Substitutions in an antibody Fv against L-dopachrome isomerase

The target is L-dopachrome isomerase from Desulfatibacillum, possibly a single domain of the protein. Its site combines a helical surface, where acidic side chains lie among hydrophobic ones, with neighbouring loops.

Target sequence: MPLIKIETNQAISEPARQGVMEKASAFVANLFGKTEQYVMVTLEPGKDMMFGATTGPTAQVTIKKIGLDAEKCSEYAKAVCDFLQQELDVPPDRVFAAFEDVNPKQLGWNGKTFG

Starting heavy and light variable domains: VH: QVQLQQSGAELSKPGASVKMSCKASGYDFAYYAMHWIKQRPGQGLEWIGYIRPYRGEIEYNQNFKDKATLTADKSSSTAYMELSSLTSEDSAVYYCARGQLDFKYWGQGTTLTVSS VL: DIQLTQSPSSLAVSAGDNVTMSCKSSQSLLDPSGVFNYLAWYQQKPGQSPKLLIYWASSRYSGVPDRFTGSGSGTDFTLTISRVQVEDLAIYYCHQSGDGTTFGGGTKLEIK

The predicted pose of the binder on its target:
Amino acid sequence: MPLIKIETNQAISEPARQGVMEKASAFVANLFGKTEQYVMVTLEPGKDMMFGATTGPTAQVTIKKIGLDAEKCSEYAKAVCDFLQQELDVPPDRVFAAFEDVNPKQLGWNGKTFG
Amino acid sequence: QVQLQQSGAELSKPGASVKMSCKASGYDFAYYAMHWIKQRPGQGLEWIGYIRPYRGEIEYNQNFKDKATLTADKSSSTAYMELSSLTSEDSAVYYCARGQLDFKYWGQGTTLTVSS
Amino acid sequence: DIQLTQSPSSLAVSAGDNVTMSCKSSQSLLDPSGVFNYLAWYQQKPGQSPKLLIYWASSRYSGVPDRFTGSGSGTDFTLTISRVQVEDLAIYYCHQSGDGTTFGGGTKLEIK
């Protein structure tokens, strides 16, 4: 149900990638009061990225969720920045976090939609 | 490998000022906050403040805002802390450390002794 | 202001013992997800800088032996050292980053 995509120019060693994904799955599930059953995590380290016209450490996070509460997004953005700083060594002023409310009729799983 | 090399020990008199340095290597200095932490002999750790060189952001512990001045030189990858109006209460080891939620990298410390 | 209270202030044990020390926070250190806690543990050996052991209350930092275990949530946190070794002689500090930056008073561990 929640989908989180993490894109960063930071490198993550192969042994560490699974741990980061496991933490991200628990993080986003609990942020929205959900189980991990329908959580998808995509982790894309080592990307060619530029922010503010420099290639210093940066990340973009996209979170998609059915029934996203826009009034809580500033709280969610802080939590995302803290997570990325801790796990990926990305400073918070070089993070974009985008939150997308998803229409259940437009999200498919197992050959059907949630709507 | 991240390294933080601090300047040598200082001996100062009450009322003077001192400026100590923290030279960083092994990472992109401008993008990460540099913190300063005080430890008096036989006592715990006290946070002084940080500077982030990228945009010049600075934050002080209120207890140190009239005591410490933080600066950074991006071209030399060096952070500085100046302590003013020294008293015996300022005698301590001062650490620089990189981080914000936790401090993964620490300098070796600069010992300041303030004596008459 | 978040206050951290560590206990005991000191203890002495024999090599091979298991030890437990406590850090209590005046306010909850849970992050907005409720999964992570803004708490870290540091080891400071005599004459050395502090070194990070545990972050987010229970995650071991790179290179830290698995005999160091962090646990707890919210306001009550524990560092456990199993099979204590002579080189574990140090002062152990907890540290919160949920609201500003605060360190506990430390727990001094001595080995008989």

All structures and binding outcomes here are computed predictions, and none comes from an assay. Residues are numbered sequentially along each chain, rather than by an antibody scheme. Antibody residues are labelled heavy or light. Each mutant is built from and compared with the template, the best design so far, which changes only where stated.

1. Light Pro32, in CDR-L1, rests against target Glu75 and Ala79. How does light p.Pro32Ala look for binding?

Result: Unremarkable, with predicted binding about the same. Alanine keeps only the Glu75 contact. Light Ser33 gains target Asn30, while light Tyr55 loses its hydrogen bond to target Lys23. The proline ring seems dispensable.

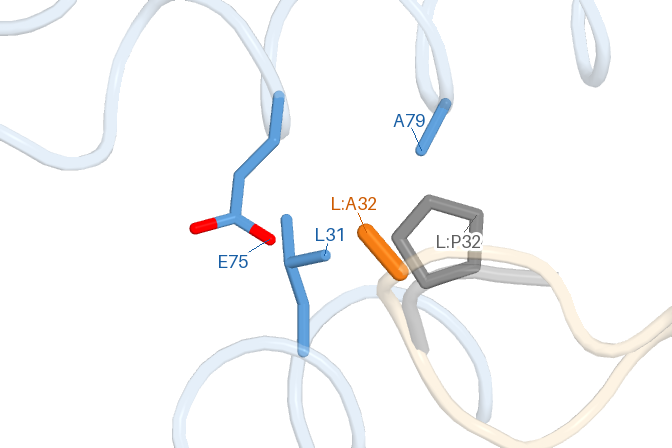
Light p.Pro32Ala with target Leu31, Glu75 and Ala79; close-ups show the old side chain in gray, the new in orange and target residues in blue. Each close-up shows one of several predicted models, with close polar atoms joined by dashes; the text counts only contacts that most of the models share.

2. Light Trp56, in CDR-L2, lies against target Phe83, Gln86 and Glu87. Compared with the template, does light p.Trp56Tyr improve binding?

Result: No, predicted binding declines. Tyrosine touches only Gln86. Lost contact need not be the cause: its polar hydroxyl may sit poorly on this partly hydrophobic helix surface.

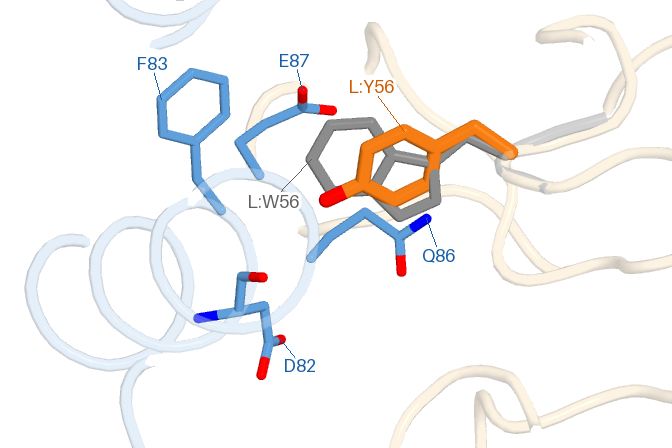
Light p.Trp56Tyr with target Asp82, Phe83, Gln86 and Glu87.

3. Light Ser33, in CDR-L1, contacts target Phe27 and Leu31. Judge light p.Ser33Ala: does binding drop?

Result: No, it climbs sharply in the prediction, and this mutant becomes the template. Alanine now touches target Glu75. Light Val35 takes over Phe27 and Leu31, and light Phe36 reaches target Ala79, which light Pro32 leaves. Removing the hydroxyl probably lets the loop resettle with nonpolar side chains on the hydrophobic patch.

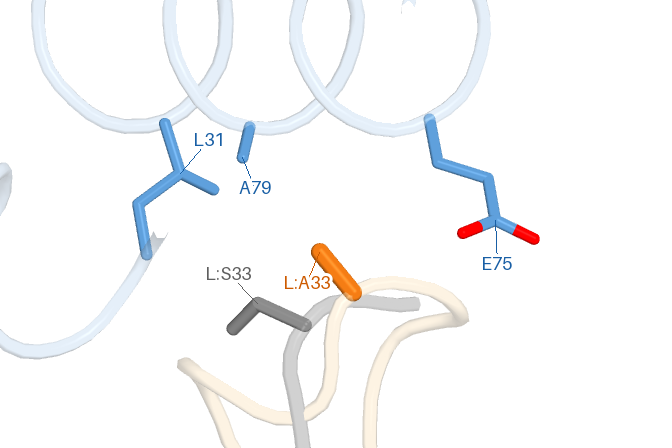
Light p.Ser33Ala with target Leu31, Glu75 and Ala79, the old binder overlaid on the new pose.

4. Heavy Tyr54, in CDR-H2, lies against target Asp93 and Arg94 and hydrogen-bonds to the latter. Light Tyr38, in CDR-L1, hydrogen-bonds to target Lys78 and Asp82 and touches Asp82. What consequence does heavy p.Tyr54His/light p.Tyr38Val have?

Result: Predicted binding becomes much weaker, and no reliable pose emerges. Histidine has a shorter reach and valine has neither ring nor hydroxyl, so either substitution could remove an anchor.

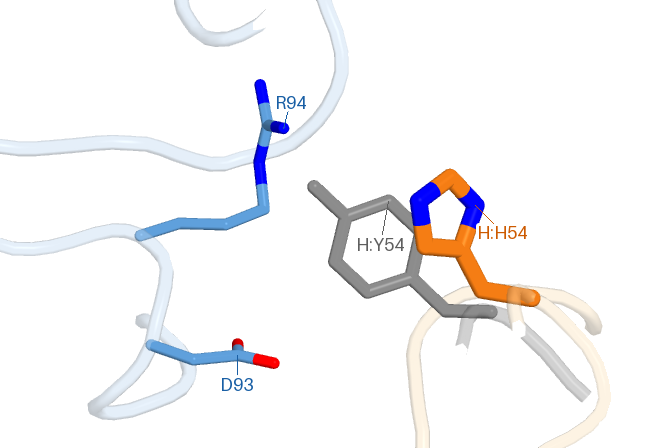
Heavy p.Tyr54His with target Asp93 and Arg94, the mutant overlaid on the template's pose.

5. Heavy Tyr32, in CDR-H1, touches target Pro57, Asp89 and Pro91 and hydrogen-bonds to the Asp89 backbone. How does heavy p.Tyr32Trp look for binding?

Result: Poor; modelled binding deteriorates. Tryptophan keeps Asp89 and Pro91 and adds target Gln85 and Val90, but loses Pro57 and the hydrogen bond. Heavy Asp28 picks up Pro57, and heavy Leu101 picks up Gln85. Extra bulk apparently cannot replace a well-placed hydroxyl.

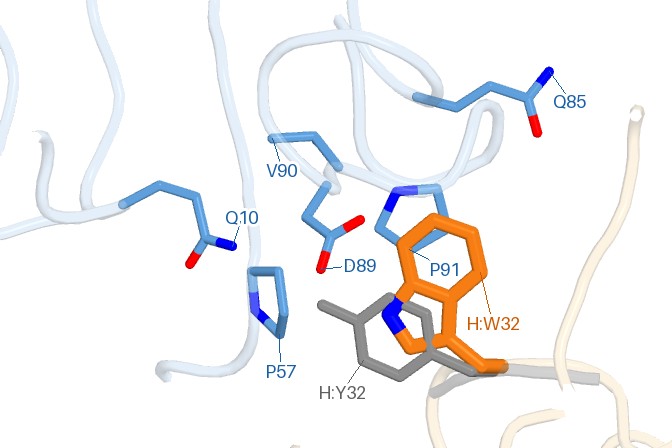
Heavy p.Tyr32Trp with target Gln10, Pro57, Gln85, Asp89, Val90 and Pro91.

6. Heavy Tyr54 meets target Asp93 and Arg94, while light Gly98, in CDR-L3, has no steady target contact. Does heavy p.Tyr54Glu/light p.Gly98Asp improve on the template's binding?

Result: No, predicted binding declines steeply. Heavy Glu54 loses the tyrosine's contacts and sits near the like-charged Asp93. Light Asp98 makes no steady contact, and heavy Leu101 gains target Gln85. Repulsion and the missing ring are plausible causes, though replacing glycine could also strain its loop.

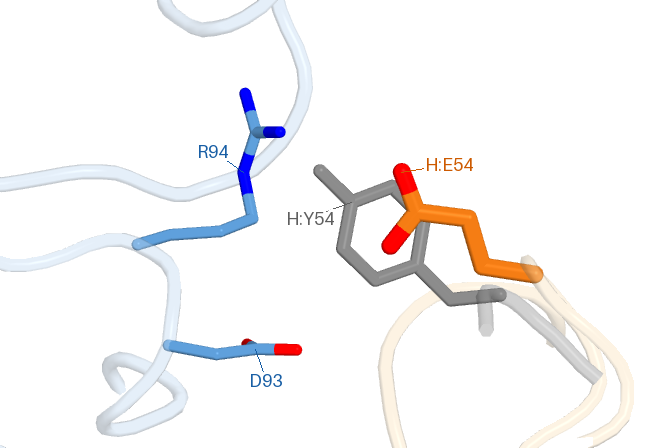
Heavy p.Tyr54Glu with target Asp93 and Arg94.

7. Heavy Ala33, in CDR-H1, has no steady target contact, and heavy Asp102, in CDR-H3, hydrogen-bonds to target Gln86. Judge heavy p.Ala33Glu/p.Asp102Val: does binding drop?

Result: No, computed binding climbs, and both substitutions enter the template. Heavy Glu33 makes no steady contact, heavy Val102 only grazes Gln86, and heavy Leu101 gains target Gln85. Removing a negative charge beside an acidic helix may help, but the contacts explain little and neither substitution can be credited alone.

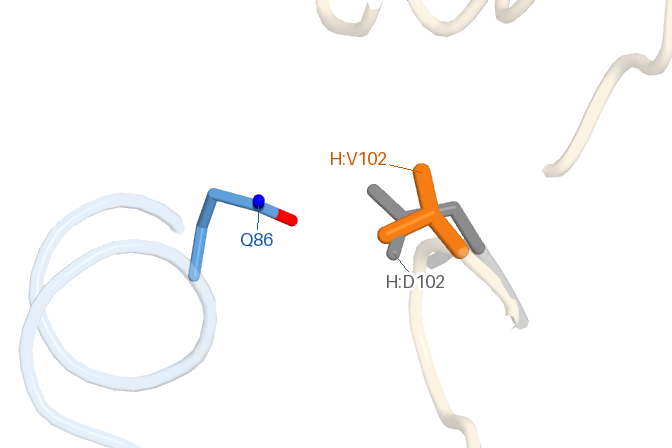
Heavy p.Asp102Val with target Gln86.

8. Light Gly34, in CDR-L1, brushes target Asn30. Light Tyr55, a framework residue, hydrogen-bonds to target Lys23 and Glu87 and lies against Gln86 and Glu87. What consequence does light p.Gly34Leu/p.Tyr55Arg have?

Result: Binding is predicted to become much weaker, with no trustworthy placement on the target. Leucine may distort a loop that needs glycine, or arginine may lose the ring's fit and repel Lys23.

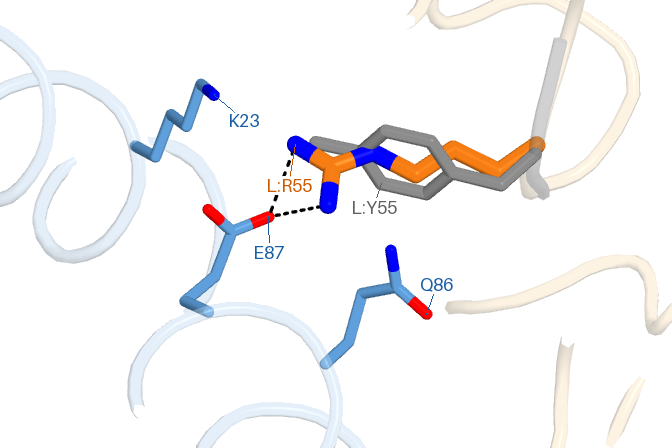
Light p.Tyr55Arg with target Lys23, Gln86 and Glu87.

9. Heavy Gln100, in CDR-H3, rests on target Gln85. How does heavy p.Gln100Lys look for binding?

Result: Unremarkable; expected binding barely moves. Lysine keeps the Gln85 contact, heavy Leu101 loses its own, and light Pro32 gains target Lys78. The new charge forms no salt bridge, which may be why it adds nothing.

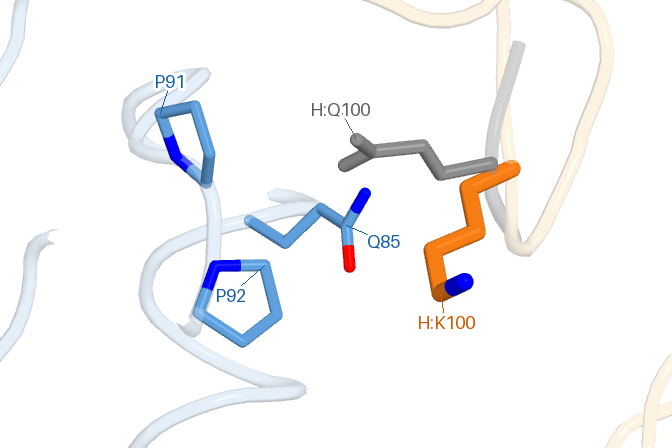
Heavy p.Gln100Lys with target Gln85, Pro91 and Pro92.

10. Heavy Leu101, in CDR-H3, touches target Asp82 and Gln85, and light Pro32 touches target Glu75. Does heavy p.Leu101Ile/light p.Pro32Ser improve on the template's binding?

Result: No, predicted binding is on a par. Both new residues keep the old contacts, although light Asp31 now lies near the like-charged target Asp82. Both positions seem to tolerate modest changes.

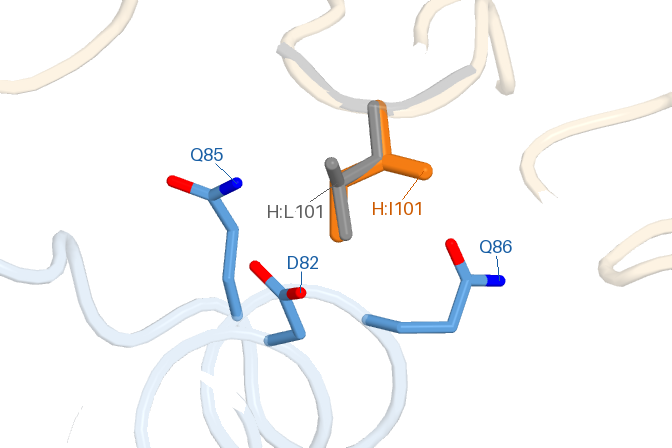
Heavy p.Leu101Ile with target Asp82, Gln85 and Gln86.

11. Light Trp56 now contacts target Asp82, Phe83, Gln86 and Glu87. Judge light p.Trp56Phe: does binding drop?

Result: No, modelled binding holds steady, and the template keeps tryptophan. Phenylalanine retains just Asp82 and Gln86, suggesting that a smaller nonpolar ring suffices.

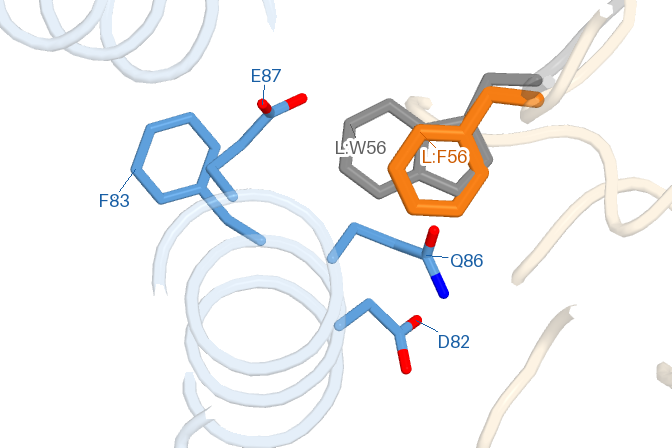
Light p.Trp56Phe with target Asp82, Phe83, Gln86 and Glu87.

12. With light Trp56 on those same target residues, what consequence does light p.Trp56Tyr have in the present template?

Result: Predicted binding becomes weaker, as in mutant 2. Tyrosine touches Gln86 and hydrogen-bonds to the Asp82 backbone. Phenylalanine gives up Phe83 and Glu87 without penalty, so the hydroxyl is the likely liability, perhaps costing more to strip of water than its bond repays.

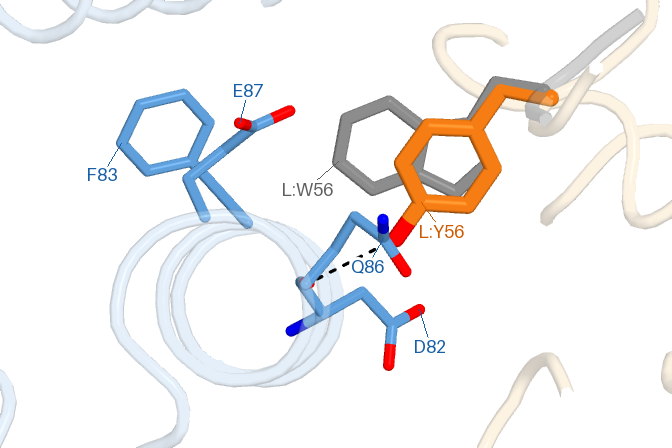
Light p.Trp56Tyr with target Asp82, Phe83, Gln86 and Glu87.

13. Heavy Tyr32 holds its earlier contacts and now also hydrogen-bonds to target Gln10. Light Tyr38 touches and hydrogen-bonds to target Asp82. How does heavy p.Tyr32Pro/light p.Tyr38Asp look for binding?

Result: Very poor; predicted binding deteriorates greatly and the pose becomes uncertain. Proline removes the hydroxyl and may bend CDR-H1, while aspartate could repel Asp82. Their effects cannot be separated.

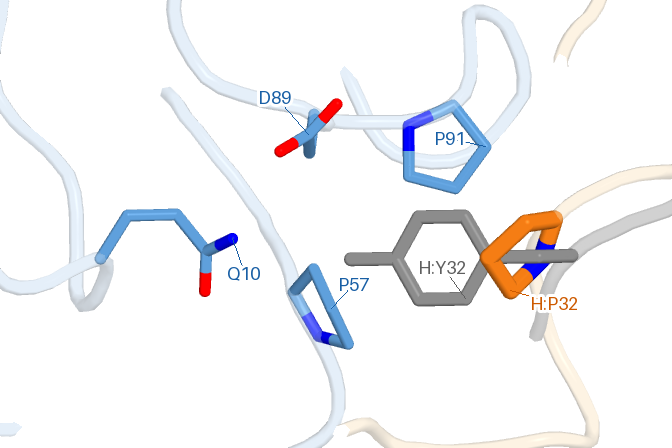
Heavy p.Tyr32Pro with target Gln10, Pro57, Asp89 and Pro91.

14. Heavy Val102 grazes target Gln86, and light Trp56 spans target Asp82, Phe83, Gln86 and Glu87. Does heavy p.Val102Thr/light p.Trp56Phe improve on the template's binding?

Result: Yes, predicted binding improves, and the template takes both substitutions. Threonine rests on Gln86 and hydrogen-bonds to it, while phenylalanine keeps Asp82 and Gln86. Since light p.Trp56Phe alone is neutral in mutant 11, threonine probably drives the gain, offering a hydrogen bond without aspartate's charge.

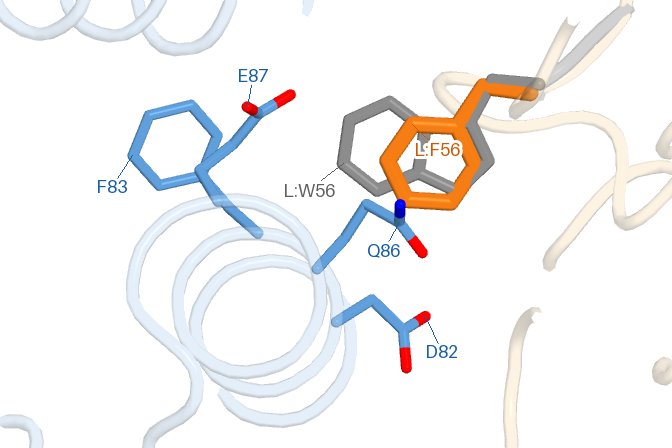
Light p.Trp56Phe with target Asp82, Phe83, Gln86 and Glu87.

15. Heavy Tyr54 touches and hydrogen-bonds to target Arg94, and light Tyr55 engages target Lys23, Gln86 and Glu87. Judge heavy p.Tyr54Leu/light p.Tyr55Glu: does binding drop?

Result: Yes, computed binding drops heavily, leaving no dependable pose. Leucine's side chain cannot hydrogen-bond, and glutamate may repel Glu87. Either or both could be responsible.

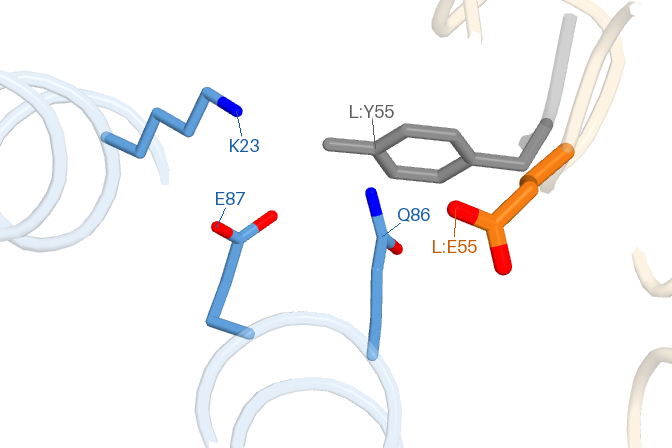
Light p.Tyr55Glu with target Lys23, Gln86 and Glu87.

16. In CDR-H1, heavy Asp28 lightly touches target Gly56 and Pro57. Heavy Tyr31 lies against both and against target Arg94, and hydrogen-bonds to target Thr54. What consequence does heavy p.Asp28Leu/p.Tyr31Phe have?

Result: Expected binding becomes far weaker, and the complex cannot be modelled with confidence. Phenylalanine lacks the hydroxyl that presumably reaches Thr54, but leucine could also unsettle the loop.

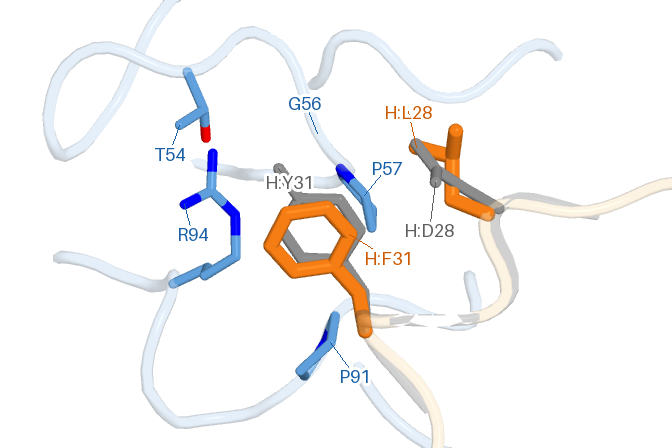
Heavy p.Asp28Leu/p.Tyr31Phe with target Thr54, Gly56, Pro57, Pro91 and Arg94, the mutant overlaid on the template's pose.

17. Heavy Arg52, in CDR-H2, forms a salt bridge with target Asp93. How does heavy p.Arg52Tyr look for binding?

Result: Unremarkable, with predicted binding essentially unchanged. Tyrosine touches and hydrogen-bonds to Asp93. Heavy Glu57 no longer lies near that like charge, and heavy Tyr32 loses target Pro91. These gains and losses may cancel.

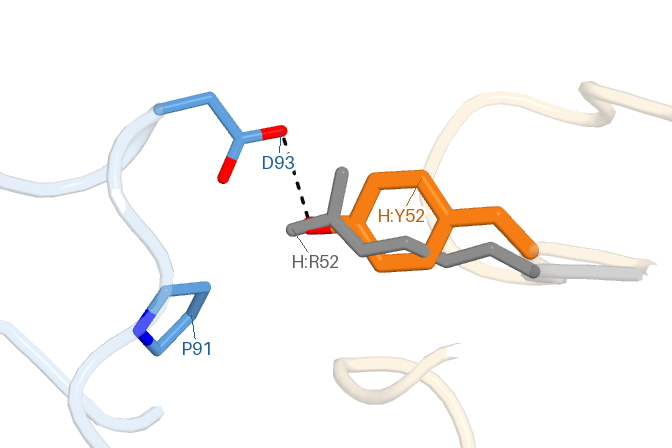
Heavy p.Arg52Tyr with target Pro91 and Asp93.

The best design overall is mutant 14, carrying heavy p.Ala33Glu/p.Asp102Thr and light p.Ser33Ala/p.Trp56Phe. It is predicted to bind far better than the starting antibody, with a confidently modelled interface.

Final sequences: VH: QVQLQQSGAELSKPGASVKMSCKASGYDFAYYEMHWIKQRPGQGLEWIGYIRPYRGEIEYNQNFKDKATLTADKSSSTAYMELSSLTSEDSAVYYCARGQLTFKYWGQGTTLTVSS VL: DIQLTQSPSSLAVSAGDNVTMSCKSSQSLLDPAGVFNYLAWYQQKPGQSPKLLIYFASSRYSGVPDRFTGSGSGTDFTLTISRVQVEDLAIYYCHQSGDGTTFGGGTKLEIK

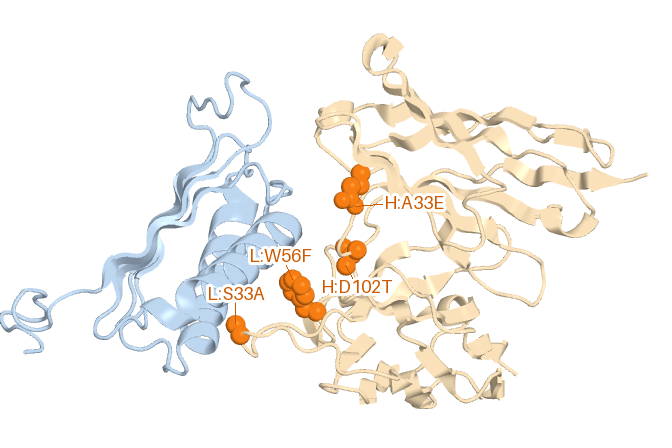
The whole final complex, with the target in pale blue, the binder in pale orange and side chains that differ from the start as orange spheres.

On the target's helices, the predictions favor nonpolar contact with selected hydrogen bonds. Alanine is preferred to serine at light 33, with light Val35 and Phe36 covering the patch around target Phe27, Leu31 and Phe83. Light 56 suits phenylalanine or tryptophan, and heavy 102 appears to suit a small, uncharged partner for target Gln86, such as threonine.

The predictions also favor keeping the tyrosines at heavy 31, 32 and 54 against the target's loops, and at light 38 and 55 against its helices. Each supplies both a ring and a hydrogen bond, although only heavy Tyr32 is tested alone. Heavy Arg55 pairs with target Asp93, and heavy Arg98 and Lys104 with target Asp89, but these salt bridges are untested. Light 32 and heavy 52, 100 and 101 tolerate the substitutions tried.

The predictions disfavor tyrosine at light 56 and tryptophan at heavy 32. On the less certain evidence of paired substitutions, they also argue against acidic side chains facing target Asp82, Glu87 or Asp93.